Biochemist: The target is the flagellar FliJ protein of a Saprospiraceae bacterium: MEKESLNTLAILEIQGHHLQWNESLNEMIHNLKLFEKQLSDISRKNNSLVTKKLIGHFQNRFFIQKTEINQLKNAIKKHELSIKRKKEISNDKVTIEDERYHNRMALQFKAQEIIFYKLKFDYADFVKEN

The starting antibody Fv, numbered sequentially along each chain, is: VH: QVQLQESGGGLVQPRGSLKLSCAASGFTFSDYNMNWVRQAPGKGLEWVARIDNKKKNYATYYADSVRDRFTISRDDSQSMLYLQMNNLKTEDTGIYYCVREDEYGTTTYWGQGTTLTVSS VL: DIQLTQSPSSLAVSAGEKVTMNCKSSQNGLLKIFLDIYLAWYRQKPGQSPKLLIYWGKRRASGVPDRFTGSGSGTDFTLTISSVQAEDLAVYYCKQFGGGSTFGGGTKLEIK

Predicted structure:
Amino acid sequence: MEKESLNTLAILEIQGHHLQWNESLNEMIHNLKLFEKQLSDISRKNNSLVTKKLIGHFQNRFFIQKTEINQLKNAIKKHELSIKRKKEISNDKVTIEDERYHNRMALQFKAQEIIFYKLKFDYADFVKEN
Amino acid sequence: QVQLQESGGGLVQPRGSLKLSCAASGFTFSDYNMNWVRQAPGKGLEWVARIDNKKKNYATYYADSVRDRFTISRDDSQSMLYLQMNNLKTEDTGIYYCVREDEYGTTTYWGQGTTLTVSS
Amino acid sequence: DIQLTQSPSSLAVSAGEKVTMNCKSSQNGLLKIFLDIYLAWYRQKPGQSPKLLIYWGKRRASGVPDRFTGSGSGTDFTLTISSVQAEDLAVYYCKQFGGGSTFGGGTKLEIK
């Protein structure tokens, strides 16, 4: 009885984190798409070799970040489905391995968030100067 | 512990001058942008000036209301921030806060403030 | 110069009620998609220095309770207090930085 209540609370906590992470990652992808459109407009206006190299650099960083964000979203989705099955039908409980995996995902999300905001600041500076 | 302590406020006549100081401790001063923010009695917050850190070559920025009258400066060896205020006006009256700009431009650490009164 | 317009200028609510206050930037053009990273909210209790509540438009500063939520994008930002408590009596300011900085005029929150 007490273990069943704790298992339900652990599942609800994990699911709450997944919802928050997915919303934030989707917002990051949306921003990256806006940056790509804006960068394309800047590229049409500028012929400087220095600026063209910076444009290529940002295009590559945006592509890499979208790829990494999508990989993390896929990992979150797989874990979300695994946890959902434990809630619905199974006598399966959240294990220590499940919690460790969830904590590793939390660290990956935090790292991705830091990388994204650093990129956003760098790109904003580039836009201000070009 | 990050600490910011302002000093040098007082009563000054219009068109007078005054220099504010802020002693910083508990962090590597040269790594941070520093700001002055003021608040007139019963009024809202007004940003006054910023001086960037060493990496950003100590660039300075001023609110339009104080441009050409106020000069922000710093001494990284003494961990000191300064505001030289010239040609003071009654609308310059208020509490002046020393503020550290944290990573990515947030201002988490504020001093207690020093009061400037400009009155004839 | 960028101006930040806060609304309402003041409001009074009962403890436990939800409060929403707004901040609108005059920023135009290419930079408005970046405004969230430059947008912060501060609380100034009577007789105290301001304290940071929200940065990057929506991130809570260390030690800030869950009842405070920042949201918004573009030029329009919102601070929400989901269940107001007596200690939330204060003036709330939004601030935008970059180059120079600008504070909004503030929203005074009173508890009935």
């Amino acid at each position: 009885m007490e273990k069943e209540s704790l298992n339900t609370l652990a599942i609800l906590e994990i699911q709450g984190h997944h919802l928050q992470w997915n919303e934030s990652l989707n917002e990051m992808i949306h921003n990256l798409k806006l940056f790509e459109k804006q960068l394309s407009d800047i590229s049409r206006k500028n012929n400087s070799l220095v600026t063209k190299k910076l444009i290529g650099h940002f295009q590559n960083r945006f592509f890499i970040q979208k790829t990494e964000i999508n990989q993390l979203k896929n990992a979150i989705k797989k874990h979300e489905l695994s946890i959902k099955r434990k809630k619905e039908i199974s006598n399966d409980k959240v294990t220590i391995e499940d919690e460790r995996y969830h904590n590793r995902m939390a660290l990956q999300f935090k790292a991705q968030e830091i990388i994204f905001y650093k990129l956003k600041f760098d790109y904003a500076d580039f836009v201000k100067e070009n | 512990q990050v600490q910011l302590q302002e000093s040098g406020g007082g009563l000054v006549q219009p068109r007078g001058s005054l220099k504010l100081s802020c002693a910083a401790s508990g962090f590597t001063f040269s790594d941070y942008n520093m700001n002055w923010v003021r608040q007139a009695p019963g009024k809202g917050l007004e940003w006054v000036a910023r001086i960037d850190n060493k990496k950003k070559n100590y660039a300075t920025y001023y609110a339009d209301s104080v441009r050409d009258r106020f000069t922000i400066s710093r001494d990284d060896s003494q961990s000191m921030l300064y505001l030289q205020m010239n040609n003071l006006k009654t609308e310059d009256t208020g509490i002046y806060y020393c503020v550290r700009e944290d990573e990515y431009g947030t201002t988490t650490y504020w001093g207690q403030g020093t009061t400037l009164t400009v009155s004839s | 110069d960028i101006q930040l317009t806060q609304s309402p200028s003041s409001l009074a609510v009962s403890a436990g009620e939800k409060v929403t206050m707004n901040c609108k930037s005059s920023q135009n053009g290419l930079l408005k998609i970046f405004l969230d990273i430059y947008l912060a909210w501060y609380r100034q209790k009577p007789g105290q220095s301001p304290k940071l509540l929200i940065y990057w438009g929506k991130r809570r500063a260390s030690g800030v309770p869950d009842r405070f939520t920042g949201s918004g994008s573009g030029t329009d930002f919102t601070l929400t207090i989901s269940s107001v408590q007596a200690e939330d009596l204060a003036v709330y300011y939004c601030k935008q930085f970059g180059g120079g900085s600008t504070f909004g005029g503030g929203t005074k929150l009173e508890i009935k």

Structural biologist: All structures and outcomes here are computed predictions, untested by experiment.

Biochemist: The first design is light-chain I37E/W56M. Both original residues touch target Tyr117 and Phe121, and Ile37 also meets target Lys120. True or false: it would outperform the starting antibody.

Structural biologist: False, it is predicted to fall far short, with no reliable binding arrangement. Adding charge and removing a ring beside an aromatic patch may both hurt, but their effects can't be separated.

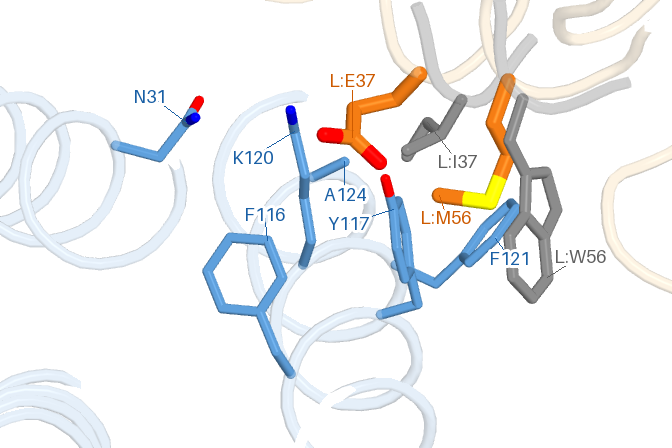
Light-chain I37E/W56M is overlaid on the earlier pose, with old side chains gray, new ones orange and target residues, including Tyr117 and Phe121, blue. Throughout, dashed lines are the polar contacts of just the one model drawn; only those that persist from model to model count as bonds in the text.

Biochemist: Would light-chain L30F/D36P/W56R/G99Y mature affinity? Leu30 contacts target Gln38 and Val127, Asp36 pairs with target Lys120, Trp56 covers the aromatic patch, and Gly99 has no steady partner.

Structural biologist: No, predicted affinity erodes sharply, and the complex becomes uncertain. Losing both a salt bridge and an aromatic contact is a plausible cause.

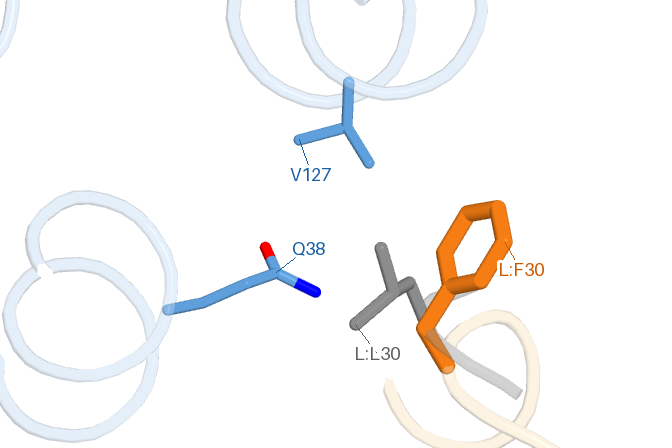
Light-chain L30F is overlaid on the earlier pose beside target Gln38 and Val127.

Biochemist: Does light-chain L31F/I37S/R59W/G99R compromise binding? Leu31 touches target Lys128, Ile37 sits on the aromatic patch, Arg59 pairs with target Glu113, and Gly99 is free.

Structural biologist: No, it's a predicted improvement and becomes the incumbent, the design to build on. Phe31 adds target Ala124, Ser37 keeps target Phe121, Trp59 spreads over target Lys110, Glu113, Ile114 and Tyr117, and Arg99 pairs with target Glu129. Heavy-chain Tyr104 also gains a hydrogen bond to target Asp122. Broader coverage probably helps, though no single substitution can take the credit.

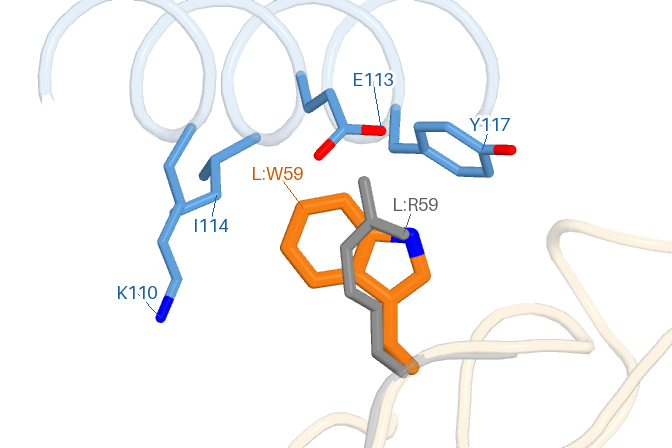
Light-chain R59W appears beside target Lys110, Glu113, Ile114 and Tyr117, with the old binder overlaid on the new pose.

Biochemist: Heavy-chain Tyr104 lies against target Lys118, Phe121 and Asp122. True or false: heavy-chain Y104E with light-chain W59F, replacing that broad tryptophan, would beat the incumbent.

Structural biologist: False, they roughly tie in the predictions, so the incumbent stays. Heavy-chain Glu104 pairs with target Lys118 but sits near the target's negative Asp122, effects that may cancel. Light-chain Phe59 doesn't reach target Lys110.

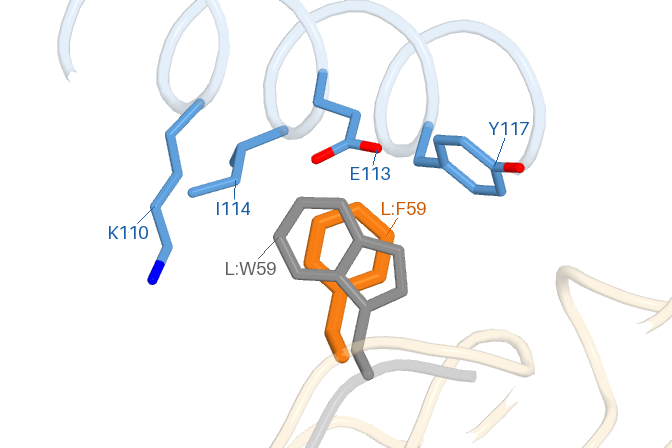
Light-chain W59F is shown with target Lys110, Glu113, Ile114 and Tyr117.

Biochemist: Would heavy-chain E103Y/Y104H count as affinity-maturing? Glu103 sits near the like-charged target Asp122, to which Tyr104 hydrogen-bonds.

Structural biologist: No, computed affinity drops steeply. Both new residues only graze target Phe121. Losing the tyrosine's contacts probably outweighs any relief from repulsion.

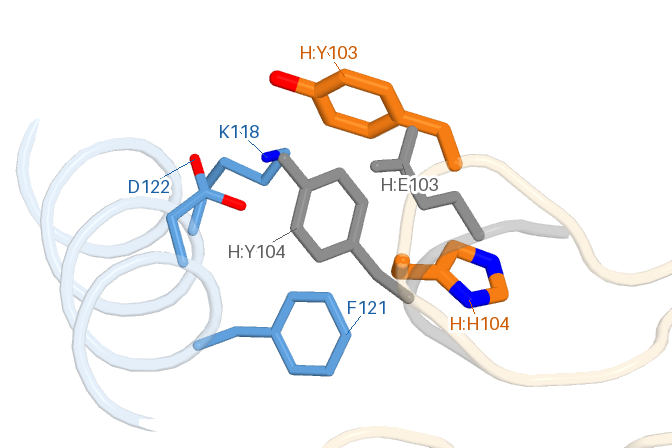
Heavy-chain E103Y/Y104H is shown with target Lys118, Phe121 and Asp122.

Biochemist: Light-chain Phe34 nestles among target Phe35, Lys120, Tyr123, Ala124 and Val127. Does F34L compromise binding?

Structural biologist: Yes, modelled binding is weaker. Leucine keeps the same neighbours, but heavy-chain Tyr104 loses its contact with target Phe121 and its hydrogen bond to target Asp122, so the cost may arise there.

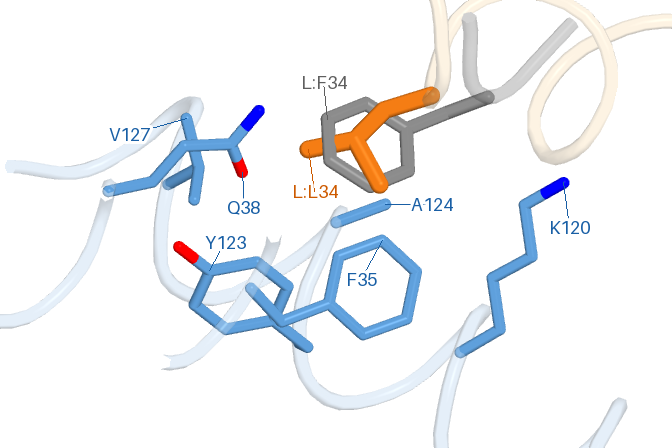
Light-chain F34L is shown among target Phe35, Tyr123, Ala124 and Val127.

Biochemist: True or false: light-chain F34L/W59F, changing that pocket residue and the tryptophan over target Tyr117 together, would outperform the incumbent.

Structural biologist: True, it is predicted to bind better, and both substitutions carry forward. On the light chain, Leu34 holds the pocket, Phe59 rests on target Glu113 and Tyr117, and Leu30 regains a backbone hydrogen bond to target Gln38. Since F34L alone loses ground, the smaller ring at 59 may let the leucine-bearing loop settle better.

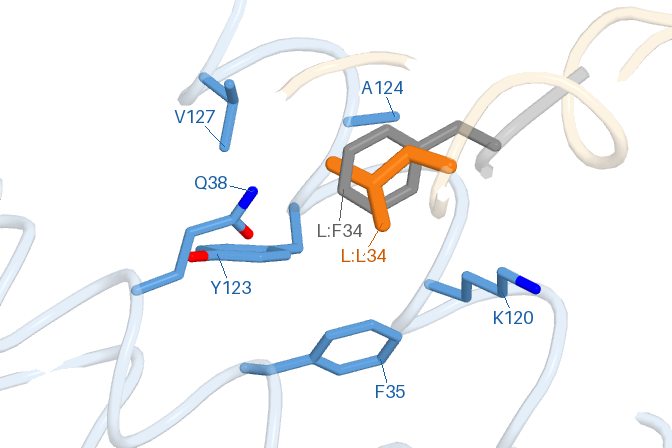
Light-chain F34L is shown with target Phe35, Gln38, Lys120 and Tyr123.

Biochemist: Would light-chain I33D/F59T mature affinity? Ile33 touches target Leu34 and Phe35, while Phe59 touches target Glu113 and Tyr117.

Structural biologist: No, expected affinity falls heavily, and no dependable complex emerges. Aspartate probably suits those greasy neighbours poorly, and threonine offers less surface than a ring.

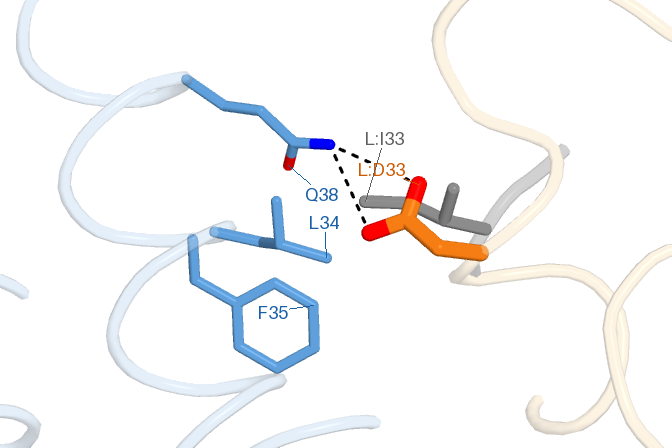
Light-chain I33D is shown with target Leu34, Phe35 and Gln38.

Biochemist: Does light-chain F31H/L34K/D36F/S37R compromise binding? Phe31 contacts target Ala124, Val127 and Lys128, Leu34 fills the pocket, Asp36 pairs with target Lys120, and Ser37 meets target Phe121.

Structural biologist: Yes, severely, according to the prediction, which can't place the antibody with confidence. Burying lysine and adding positive charge near target Lys120 are likely liabilities.

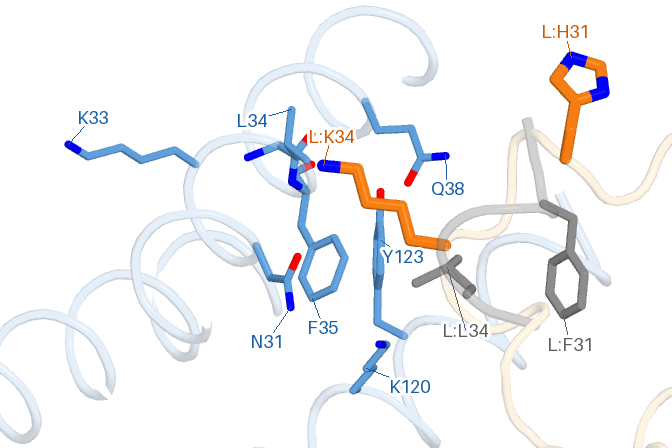
Light-chain F31H/L34K is overlaid on the earlier pose near target Phe35, Lys120 and Tyr123.

Biochemist: True or false: heavy-chain E103K, reversing the negative charge near target Asp122, would beat the incumbent.

Structural biologist: False, it is predicted to underperform. Lysine finds no lasting partner, and heavy-chain Tyr104 lets go of target Asp122. The glutamate may help position its loop despite the apparent repulsion.

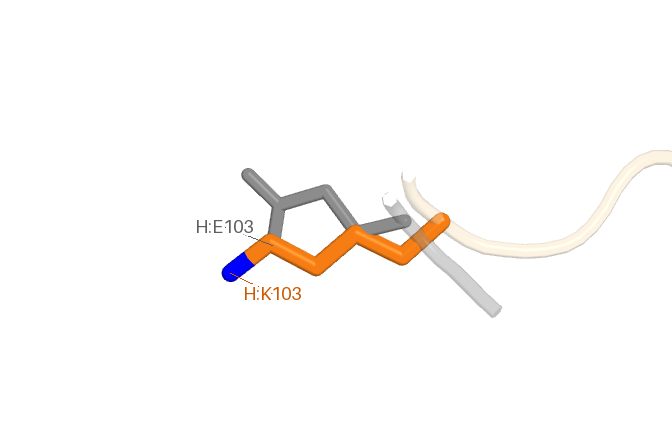
Heavy-chain E103K is shown with no target residue close enough to draw.

Biochemist: Light-chain Tyr38 touches target Phe121 and Ala124 and hydrogen-bonds to target Asp125. Would Y38Q be affinity-maturing?

Structural biologist: Yes, predicted affinity rises, making this the incumbent. Glutamine keeps target Phe121 and hydrogen-bonds to target Lys128, as does the backbone of light-chain Phe97. Light-chain Asp36 gains a hydrogen bond to target Tyr117. The slimmer side chain may allow this polar network to form.

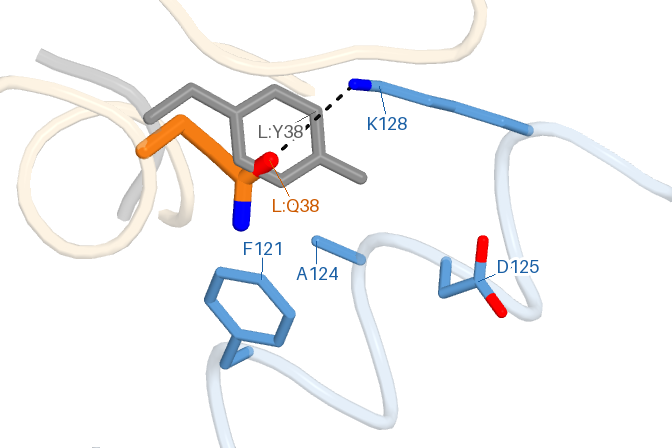
Light-chain Y38Q is shown with target Phe121, Ala124, Asp125 and Lys128.

Biochemist: Does light-chain L34A/R99Q compromise binding? Leu34 occupies the pocket, and Arg99 now leans on target Lys128.

Structural biologist: Yes, the predicted loss is large, with no trustworthy binding geometry. Alanine probably leaves the pocket underfilled, although this design doesn't isolate it.

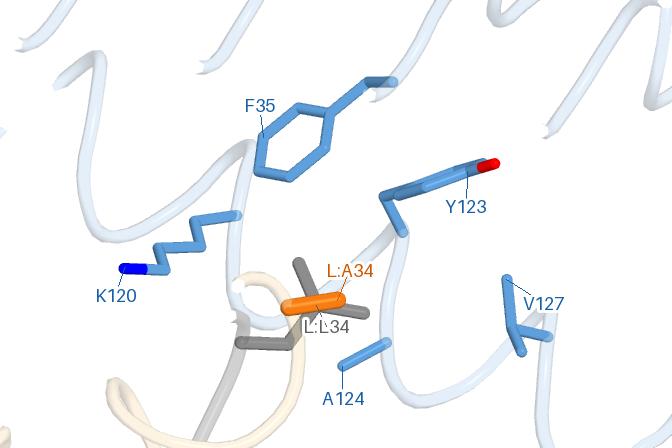
Light-chain L34A is shown among target Phe35, Tyr123, Ala124 and Val127.

Biochemist: Light-chain Leu30 touches target Gln38 and hydrogen-bonds to it through the backbone. True or false: L30H would outperform the incumbent.

Structural biologist: False, the prediction is about even, and leucine stays. Histidine keeps the backbone bond, which may matter more here than the side chain.

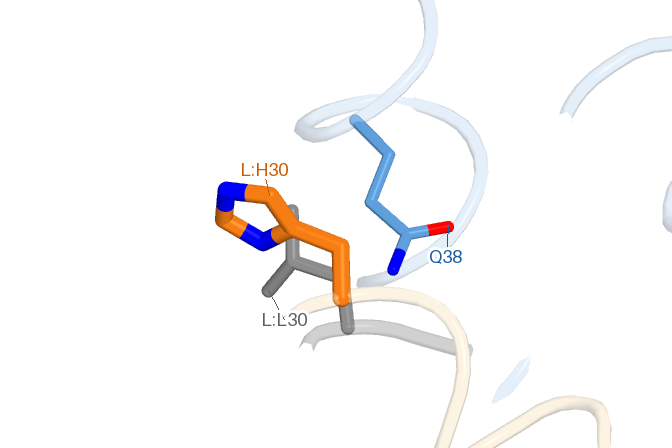
Light-chain L30H is shown beside target Gln38.

Biochemist: Would heavy-chain E103R with light-chain L34W mature affinity? They replace the glutamate near target Asp122 and the pocket leucine.

Structural biologist: No, modelled affinity erodes badly. Arginine makes no stable contact, and heavy-chain Tyr104 again loses target Asp122. Tryptophan keeps the pocket contacts and reaches target Gln38, but its bulk may nudge light-chain Phe31 off target Ala124. Either substitution could contribute.

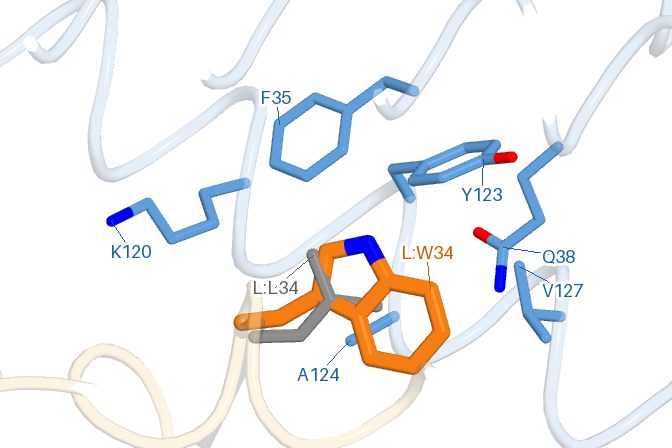
Light-chain L34W is shown with target Phe35, Gln38, Tyr123 and Ala124.

Biochemist: Light-chain Asp36 has a salt bridge to target Lys120 and a hydrogen bond to target Tyr117. Does D36Y compromise binding?

Structural biologist: Yes, predicted binding is far weaker. Tyrosine finds no steady partner and the antibody shifts, suggesting that the small carboxylate anchors the loop.

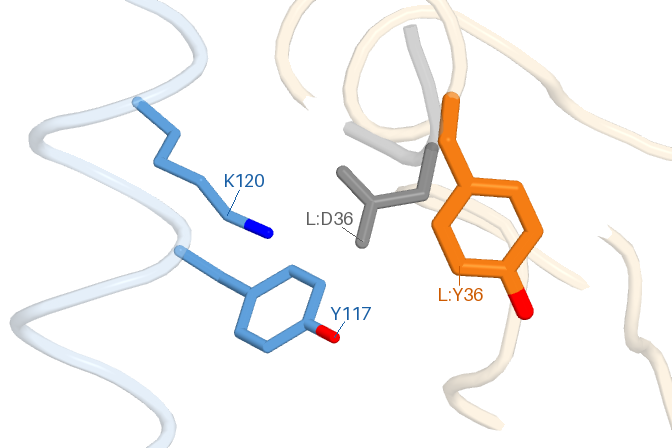
Light-chain D36Y is shown with target Tyr117 and Lys120.

Biochemist: True or false: light-chain L34V, shortening the leucine in the pocket by target Phe35, would beat the incumbent.

Structural biologist: False, they are predicted to bind about equally, so leucine remains. Valine keeps target Phe35, Lys120 and Ala124, which apparently suffices without target Tyr123 and Val127.

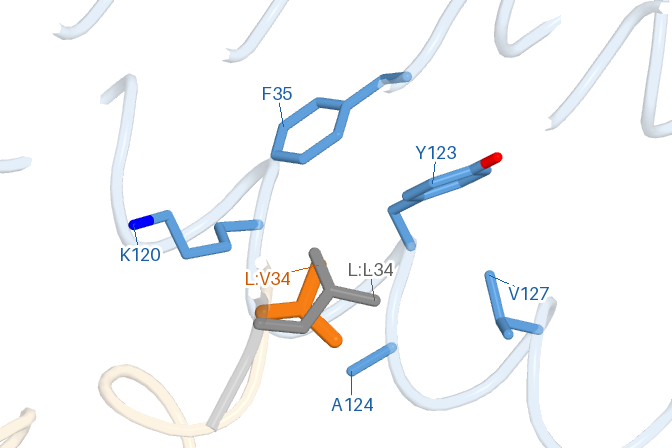
Light-chain L34V is shown with target Phe35, Lys120, Tyr123, Ala124 and Val127.

Biochemist: Would light-chain R99S, removing the arginine against target Lys128, mature affinity?

Structural biologist: No, computed affinity stays roughly flat, and arginine is kept. Serine only brushes target Lys128, and light-chain Phe97 loses its backbone bond there, so these contacts seem dispensable.

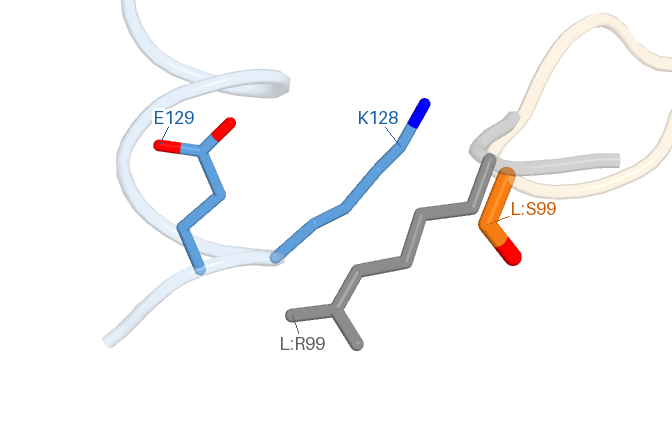
Light-chain R99S is shown with target Lys128 and Glu129.

Biochemist: Which design is best overall?

Structural biologist: Light-chain L31F/F34L/I37S/Y38Q/R59F/G99R, with the heavy chain unchanged. It has a confidently modelled interface and is predicted to bind far better than the start: VH: QVQLQESGGGLVQPRGSLKLSCAASGFTFSDYNMNWVRQAPGKGLEWVARIDNKKKNYATYYADSVRDRFTISRDDSQSMLYLQMNNLKTEDTGIYYCVREDEYGTTTYWGQGTTLTVSS VL: DIQLTQSPSSLAVSAGEKVTMNCKSSQNGLFKILLDSQLAWYRQKPGQSPKLLIYWGKFRASGVPDRFTGSGSGTDFTLTISSVQAEDLAVYYCKQFGRGSTFGGGTKLEIK

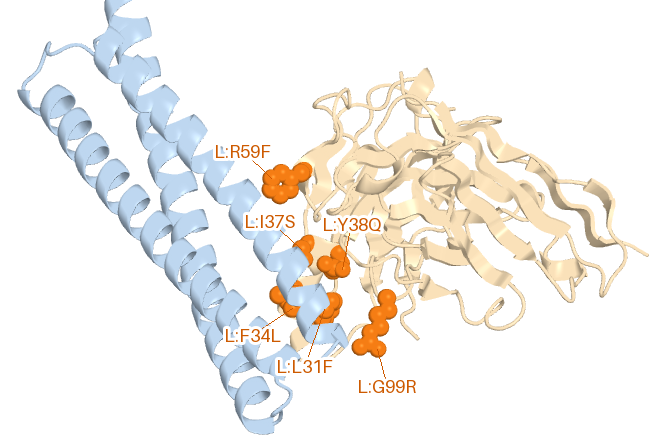
The final complex shows the target in pale blue, the binder in pale orange and side chains that differ from the start as orange spheres.

Biochemist: What does this target want from a binder?

Structural biologist: The predictions favor a grip centred on the light chain's first binding loop. Light-chain position 34 suits a medium hydrophobic residue, leucine or valine, against target Phe35 and Ala124, while light-chain Asp36 engages target Lys120 and Tyr117. Light-chain position 38 does better as glutamine than tyrosine, bonding to target Lys128. Heavy-chain Tyr104 reaches target Asp122, apparently helped by heavy-chain Glu103.

With evidence only from combined substitutions, they also favor nonpolar light-chain Ile33, small Ser37, and rings at light-chain 31, 56 and 59. Light-chain 34 and 59 are best judged together, while light-chain 30 and 99 tolerate some change.

They disfavor charge on the hydrophobic patches, replacing light-chain Asp36, and positive residues at heavy-chain 103. Very small or very bulky side chains in the pocket are probably best avoided too.